User: The target is an AlpA family phage regulatory protein from Alkanindiges illinoisensis: MQHNTLPSGANIRFMRLPEVLARYPVSRSSWWRGIKAGQYPKPYKLSANVTAWLESDIESFLQSLANQQGAGHE

The starting binder is a nanobody: EVQLQASGGGFVQPGGSLRLSCAASGSTDSISLMGWFRQAPGKEREFVSAIRWRGGDASYYADSVKGRFTISRDNSKNTVYLQMNSLRAEDTATYYCAPMRRTSYPDGSFYWGQGTQVTVSS

Backbone model:
């Protein structure tokens, strides 16, 4: 069962780095440099060994890129 | 700087329940999520659950506790709760609450607050 019309706020999704890079395919090093430079969404540390990105932050970032490339600057 | 105080731990038999509380003092303006973490002796700290601190309700649960634990908040009291049901021996740990931010974490000034011990044994 798949529902994408229900209100958000029921579940938070975290994405680990491999899932992030599947959505935005740059190298690991480029991704981390971009974070330091303020270009890419910052993660949360969930433990000493677990770093993850909020899915909504990644989606907002990807949408902002799509808007820049496909926006009405014509 | 925010300071956090976890409480409500204790001894309980397997299958029992406990409710933890986490009171925050200081400014919470920069906090996106509030989280529960646990650490058993000799093990690494484990992320248990998180709740969106401001805005609409949203929560996260680690697979090991999903369906058994429920996180909630009362912003009028600056407090987060963790209802723990169907407790198991592997849930035995010191439980901590901590603010979660998208920026420097830990930012050089770490304060988890005092943890609260949960012991599940027959």
């Amino acid at each position: 069962m798949q529902h994408n019309t229900l209100p958000s706020g029921a579940n938070i999704r975290f994405m680990r780095l491999p899932e992030v890079l599947a959505r935005y395919p740059v190298s690991r090093s480029s991704w981390w440099r971009g974070i330091k430079a303020g270009q890419y969404p910052k993660p949360y540390k969930l433990s000493a060994n677990v770093t993850a990105w909020l899915e909504s932050d990644i989606e907002s970032f990807l949408q902002s890129l799509a808007n820049q490339q496909g926006a009405g600057h014509e | 700087e925010v300071q956090l105080q976890a409480s409500g731990g204790g001894f309980v038999q397997p299958g029992g329940s406990l409710r933890l509380s986490c009171a925050a003092s200081g400014s919470t303006d920069s906090i996106s999520l509030m989280g529960w973490f646990r650490q058993a002796p000799g093990k690494e700290r484990e992320f248990v659950s998180a709740i969106r601190w401001r805005g609409g309700d949203a929560s996260y649960y680690a697979d090991s506790v999903k369906g058994r634990f429920t996180i909630s908040r009362d912003n009028s009291k600056n407090t987060v709760y963790l209802q723990m049901n169907s407790l198991r021996a592997e849930d035995t740990a010191t439980y901590y609450c901590a603010p979660m931010r998208r920026t420097s974490y830990p930012d050089g000034s770490f304060y988890w607050g005092q943890g609260t011990q949960v012991t599940v044994s027959s």

Where do they meet?

Expert: Along the target's strand around Tyr44 and Leu46, and a loop carrying Ile12 and Phe14. The binder's Leu33, Phe47 and Tyr60 cover this largely hydrophobic surface, while its CDR3 loop reaches the target's Lys42 and Tyr44. Numbering is sequential along each chain, not an antibody scheme. Every structure and change in binding here is computed, not measured.

User: What happens with isoleucine in place of Leu33, glutamate in place of Ser59, tyrosine in place of Arg101 and leucine in place of Arg102?

Expert: That variant ranks far worse than the start and has no reliable pose. Originally, the binder's Leu33 rests against the target's Phe14 and Tyr44, Ser59 pairs backbones with the target's Ile12, and Arg102 forms a salt bridge with the target's Asp57. Disturbing any of these could matter.

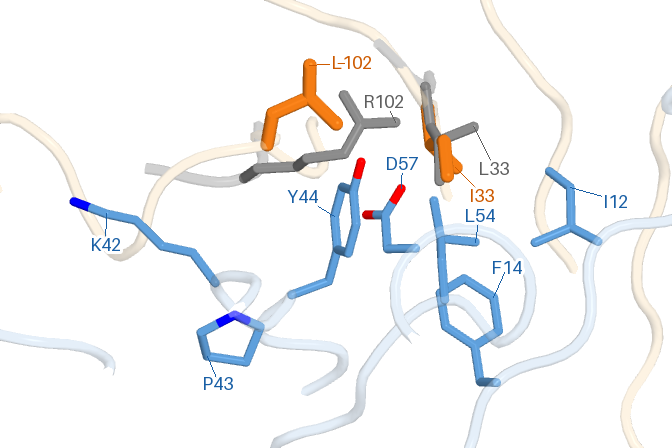
Mutations at binder positions 33 and 102 near target Phe14, Tyr44 and Asp57, with old side chains gray, new ones orange and target residues blue. Each close-up shows one of several predicted models, with close polar atoms joined by dashes; the text goes by what most predictions agree on, which may be fewer bonds.

User: And leucine in place of Ala58, with histidine in place of Arg101?

Expert: It ranks worse than the start. Ala58, in CDR2, sits against the target's Ile12, whereas Arg101 only grazes the target. Leucine may be too bulky there, but the new pose is too uncertain to tell.

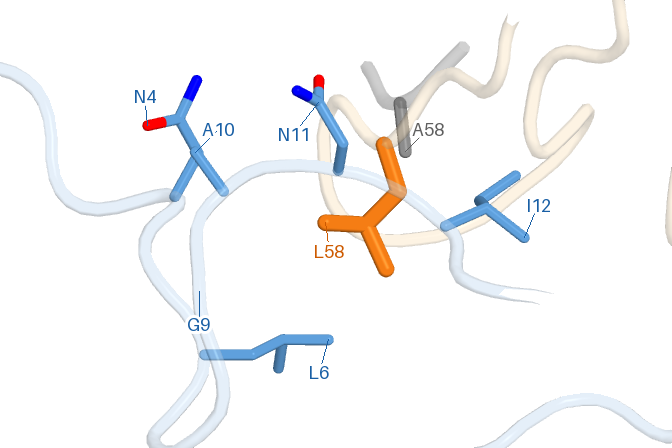
Leucine in place of Ala58, near target Asn11 and Ile12.

User: How about threonine in place of Ser32, arginine in place of Leu33 and alanine in place of the binder's Asp57?

Expert: The prediction is strongly deleterious, with no dependable pose. Both CDR1 residues originally touch the target's Tyr44, while the binder's Asp57 is peripheral. Putting a charge against aromatic rings at position 33 is a plausible cost.

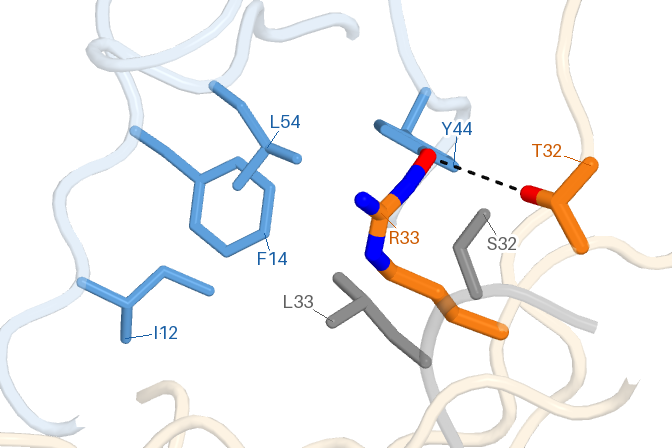
Mutations at binder positions 32 and 33, near target Phe14 and Tyr44.

User: What about valine in place of Thr103 and serine in place of Tyr105?

Expert: This ranks better and becomes the running best. Thr103 only brushed the target's Lys42; valine lies against the target's Pro43 and makes a backbone hydrogen bond with it. Tyr105 had no stable contact, and serine skims the target's Trp32. The binder's Leu33 also gains the target's Leu54, though Ser32 loses its packing against that chain's Tyr44. CDR3 seems to settle closer, through either mutation or both.

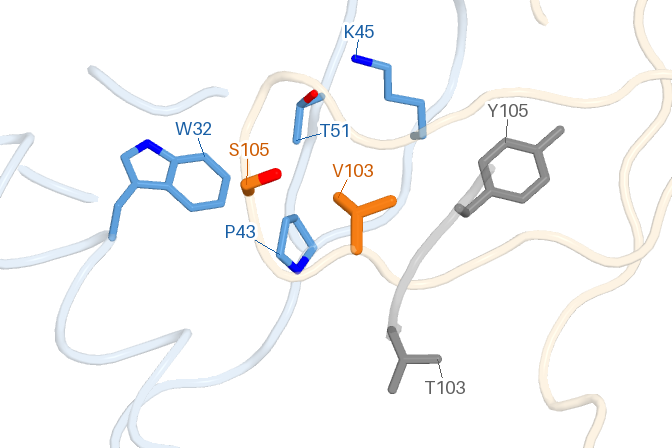
Valine in place of Thr103 and serine in place of Tyr105 near target Trp32 and Pro43, with the old binder overlaid on the new pose.

User: From there, what of methionine in place of Leu33, tryptophan in place of Arg102, tyrosine in place of Gly108 and glutamine in place of Phe110?

Expert: Far worse is how it ranks, and no trustworthy pose emerges. In the running best, Leu33 and Arg102 both meet the target's Tyr44, and Phe110 covers the target's Lys45, Leu46 and Ser47. Added bulk or lost hydrophobic cover might be responsible.

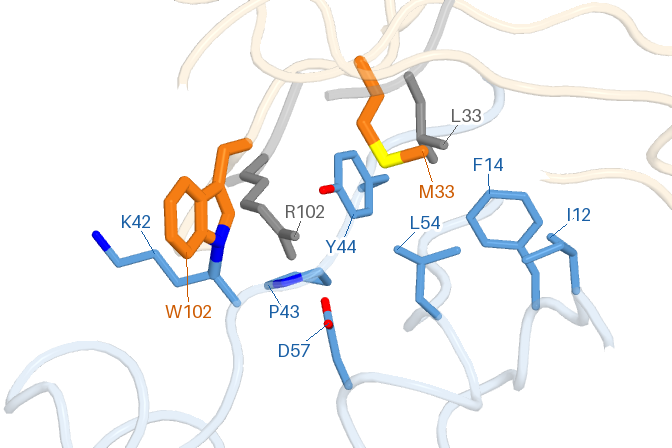
Mutations at binder positions 33 and 102, near target Lys42, Tyr44 and Leu54.

User: And isoleucine in place of Ser105, with serine in place of Pro106?

Expert: The pair is predicted to be deleterious. Isoleucine reaches the target's Lys36, but serine loses proline's contact with the target's Trp32 and its backbone hydrogen bond to Lys45. A hydrogen bond from the binder's Ser32 to the target's Tyr44 also goes. Proline's ring may suit the flat tryptophan surface while steadying the loop.

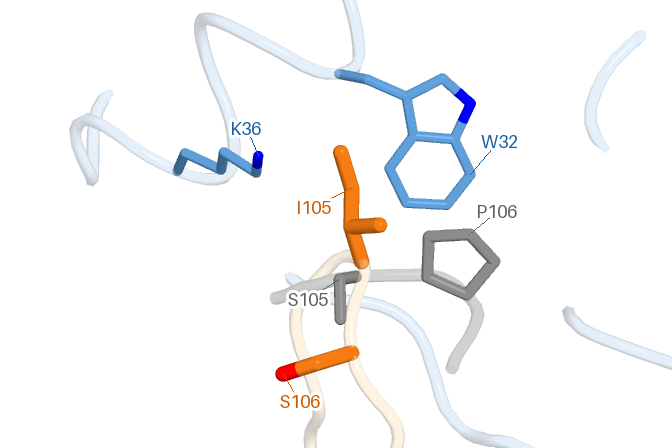
Mutations at binder positions 105 and 106 near target Trp32 and Lys36, with the old binder overlaid on the new pose.

User: What about glycine in place of Ser105 and leucine in place of Phe110?

Expert: These are predicted to be neutral, so the running best stands. Glycine grazes the target's Trp32 just as serine did. Leucine keeps the target's Lys45 and Ser47 but misses Leu46, suggesting that an aromatic ring is optional here.

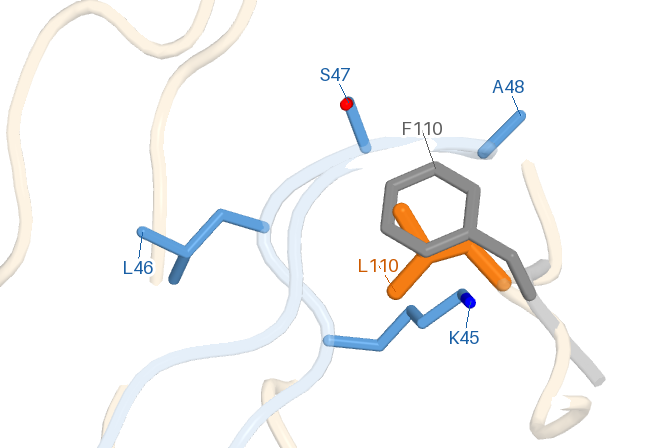
Leucine in place of Phe110, beside target Lys45, Leu46 and Ser47.

User: How does it fare with serine in place of Ala58, valine in place of Ser104, alanine in place of Gly108 and methionine in place of Phe110?

Expert: It ranks better, and all four mutations carry forward. Ser104 made only glancing contacts, whereas valine nestles against the target's Ile35, Lys36 and Lys42. Lysine's long hydrocarbon stem can suit such a partner. The binder's Val103 gains the target's Lys45, although Ser59 loses a backbone bond to the target's Ala10. The other three mutations preserve their contacts, making Val104 a likely but unisolated contributor.

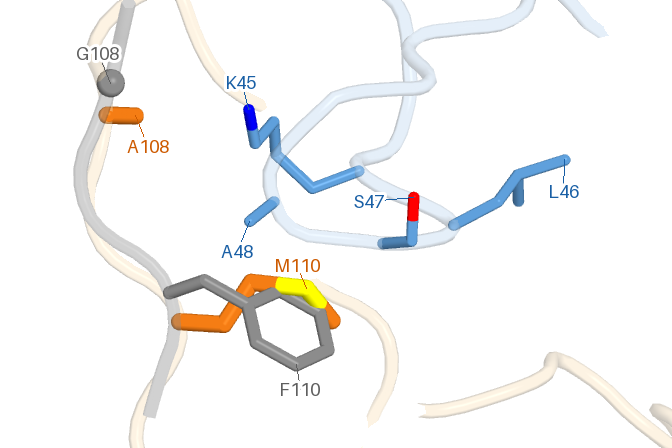
Methionine in place of Phe110 and alanine in place of Gly108, near target Lys45, Leu46 and Ser47.

User: And arginine in place of Met100, with leucine in place of Met110?

Expert: This variant ranks worse. Arginine trades packing against the target's Tyr44 for hydrogen bonds to the backbone of Lys45 and Leu46, and leucine loses contact with that same Leu46. The new polar bonds apparently fail to repay the lost hydrophobic contact.

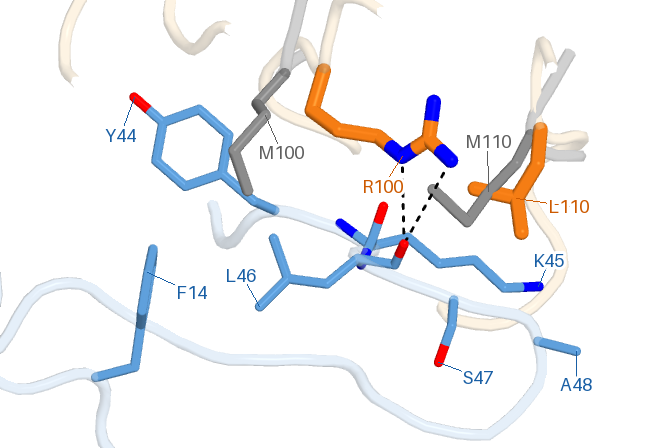
Mutations at binder positions 100 and 110, along target Tyr44 to Ser47.

User: What of tryptophan in place of Ser59 and aspartate in place of Arg102?

Expert: Together they are predicted to be strongly deleterious. Tryptophan keeps the backbone pairing and adds contacts with the target's Gly9 and Asn11. Aspartate still touches the target's Lys42 but loses arginine's hydrogen bonds, Tyr44 contact and salt bridge. Its negative charge may also be repelled by the target's Asp57.

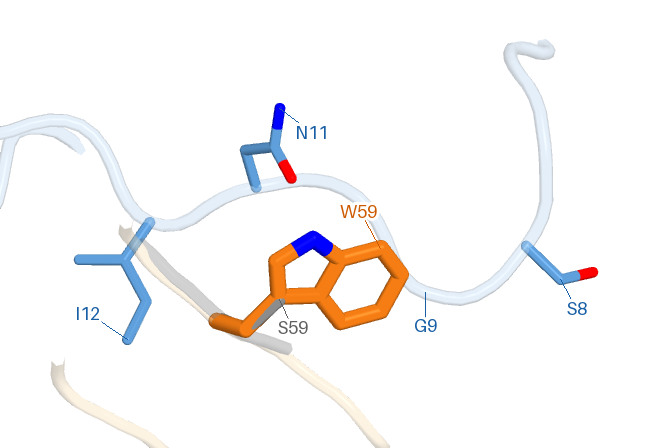
Tryptophan in place of Ser59, near target Gly9, Asn11 and Ile12.

User: Suppose there is arginine in place of each of Leu33, Gly55 and Ser59, and glycine in place of the binder's Asp57?

Expert: The result ranks far worse, and the binder shifts. Arg33 hydrogen-bonds to the target's Tyr44 but gives up leucine's packing against Phe14, Tyr44 and Leu54. Arg59 loses the backbone pairing with the target's Ile12, while binder positions 55 and 57 make no lasting contact. Both losses could contribute.

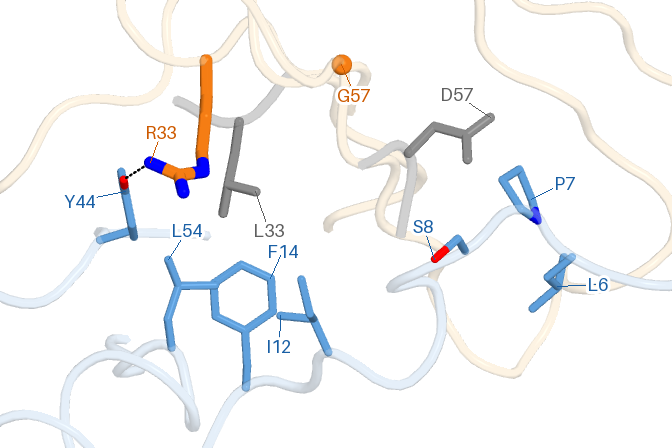
Mutations at binder positions 33 and 57, with target Pro7, Phe14, Tyr44 and Leu54.

User: And methionine in place of Ser59, with aspartate in place of Arg102?

Expert: This also ranks far worse, without a credible pose. The old residues held the target's Ile12 backbone and its Lys42, Tyr44 and Asp57. Aspartate is common to two poor variants, but both also replace Ser59, so the cause stays open.

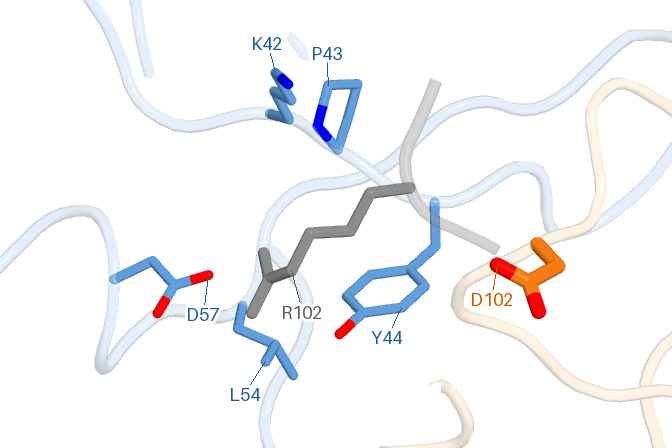
Aspartate in place of Arg102 near target Lys42, Tyr44 and Asp57, overlaid on the earlier design's pose.

User: What about glutamate in place of Leu33 and isoleucine in place of Arg102?

Expert: A large deleterious effect is predicted, and the pose is unresolved. Both original residues flank the target's Tyr44. Glutamate would bring a charge to the hydrophobic patch that leucine covers, which is probably costly.

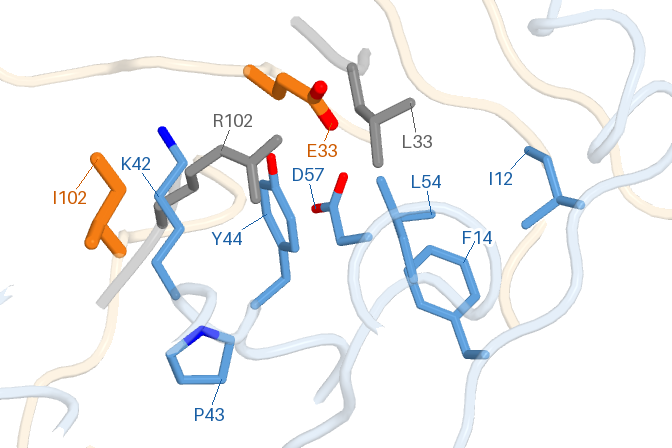
Mutations at binder positions 33 and 102, around target Phe14, Tyr44 and Leu54.

User: And methionine in place of both Gly56 and Arg101, with isoleucine in place of Pro106?

Expert: That ranks worse than the running best. The binder's position 56 remains out of contact, and Met101 gains a backbone bond with the target's Lys45. Isoleucine keeps proline's backbone bond but loses the target's Trp32, and Val103 slips off the target's Lys45. As with serine at 106, losing the tryptophan contact may matter.

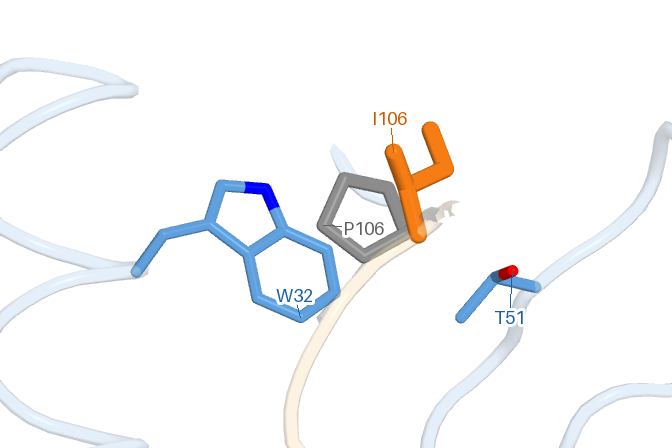
Isoleucine in place of Pro106, near target Trp32 and Thr51.

User: How about glutamate in place of Ser32, threonine in place of Val103, serine in place of Val104 and tyrosine in place of Ser105?

Expert: These mutations are predicted to be deleterious. Glutamate retains the hydrogen bond to the target's Tyr44, and tyrosine finds no stable partner. Thr103 keeps its backbone bond with the target's Pro43, but both valines' packing disappears. That supports a preference for nonpolar side chains at 103 and 104.

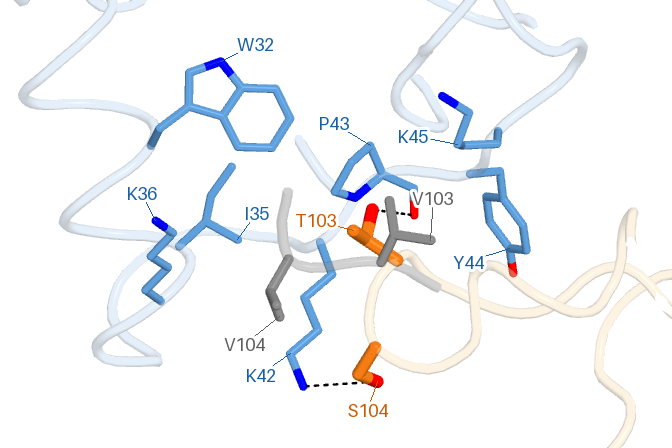
Mutations at binder positions 103 and 104, near target Ile35, Lys36, Lys42 and Pro43.

User: What of glutamine in place of Arg52, tyrosine in place of Gly55, alanine in place of Arg102 and glycine in place of Ser105?

Expert: The variant ranks far worse and cannot be placed with confidence. Of the replaced residues, only Arg102 had substantial contacts, with the target's Lys42, Tyr44 and Asp57. Alanine may fill that space poorly, though the CDR2 mutations could also be responsible.

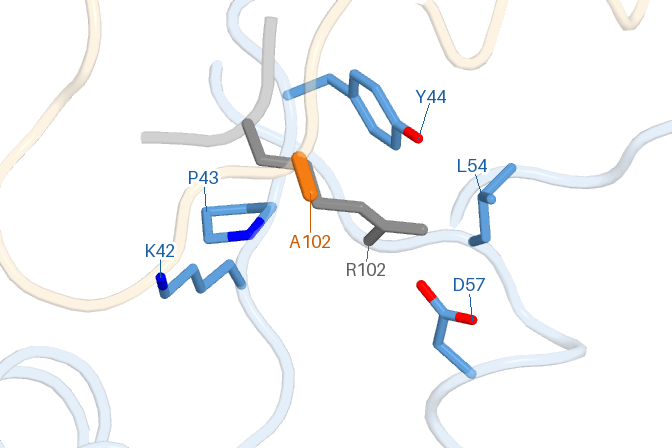
Alanine in place of Arg102 near target Lys42, Tyr44 and Asp57, overlaid on the earlier design's pose.

User: And valine in place of Met100, with leucine in place of both Val103 and Met110?

Expert: It ranks far worse. Val100 still meets the target's Tyr44, and Leu103 reaches the target's Trp32 while losing Lys45. However, Leu110 falls out of contact, Pro106 loses the target's Trp32 and Val104 loses its Lys36. The larger residue at 103 may crowd the loop, suggesting that shape matters alongside hydrophobicity.

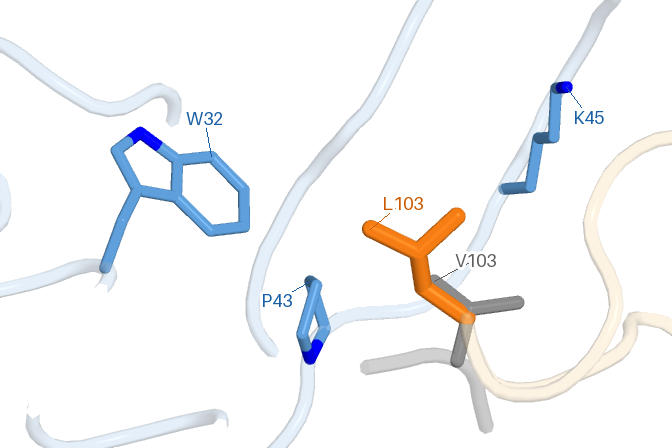
Leucine in place of Val103, near target Trp32, Pro43 and Lys45.

User: What about glycine in place of Ser32, proline in place of Arg102 and alanine in place of Ser109?

Expert: This is predicted to be beneficial and becomes the running best. Proline still lies against the target's Lys42 and Tyr44, but arginine's hydrogen bonds and salt bridge are gone. Glycine loses serine's hydrogen bond to the target's Tyr44, and position 109 stays out of contact. The contacts don't explain the gain. Proline might hold CDR3 in a favorable shape, as the other replacements at 102 could not. Evidently the salt bridge is dispensable in this setting.

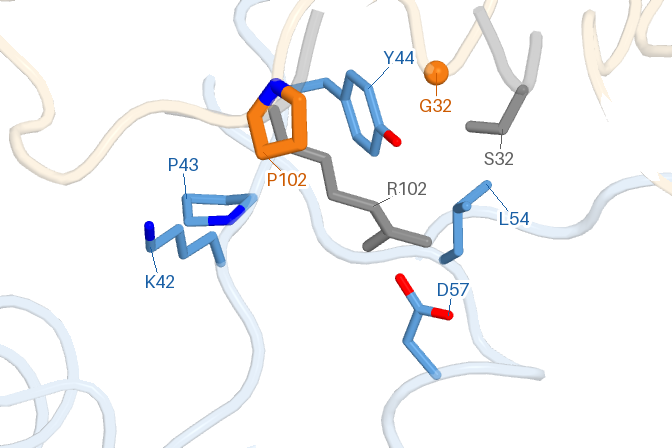
Proline in place of Arg102 and glycine in place of Ser32, near target Lys42, Tyr44 and Asp57.

User: Which design is best overall?

Expert: That last variant, which ranks far better than the start and has a moderately confident predicted interface: EVQLQASGGGFVQPGGSLRLSCAASGSTDSIGLMGWFRQAPGKEREFVSAIRWRGGDSSYYADSVKGRFTISRDNSKNTVYLQMNSLRAEDTATYYCAPMRPVVSPDAAMYWGQGTQVTVSS

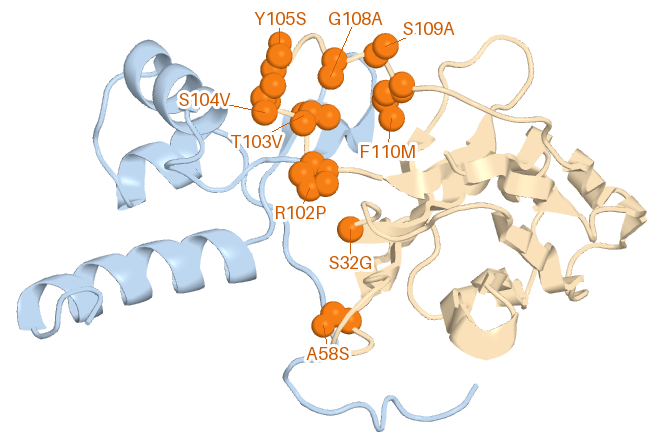
The final complex, with the target pale blue, the binder pale orange and side chains that differ from the start as orange spheres.

User: So what does this target want from a binder?

Expert: The predictions favor close-fitting, nonpolar cover and backbone hydrogen bonds. The binder's Leu33, Phe47, Tyr60 and Met100 cover the target's Ile12, Phe14, Tyr44 and Leu46. Small residues at binder positions 58 and 59 sit beside the target's Ile12, with Ser59 pairing backbones.

In CDR3, they favor proline at 102 against the target's Lys42 and Tyr44, valine at 103 on its Pro43, valine at 104 by its Ile35 and Lys36, and proline at 106 on its Trp32. Position 110 suits a hydrophobic residue such as methionine, spanning the target's Lys45 to Ser47.

They disfavor charge at binder positions 33 and 100, bulk at 58 and 59, leucine at 103, polar residues at 103 and 104, and replacing Pro106. At 102, only proline accompanies an improvement over arginine. Since every variant combines mutations, each preference remains an inference.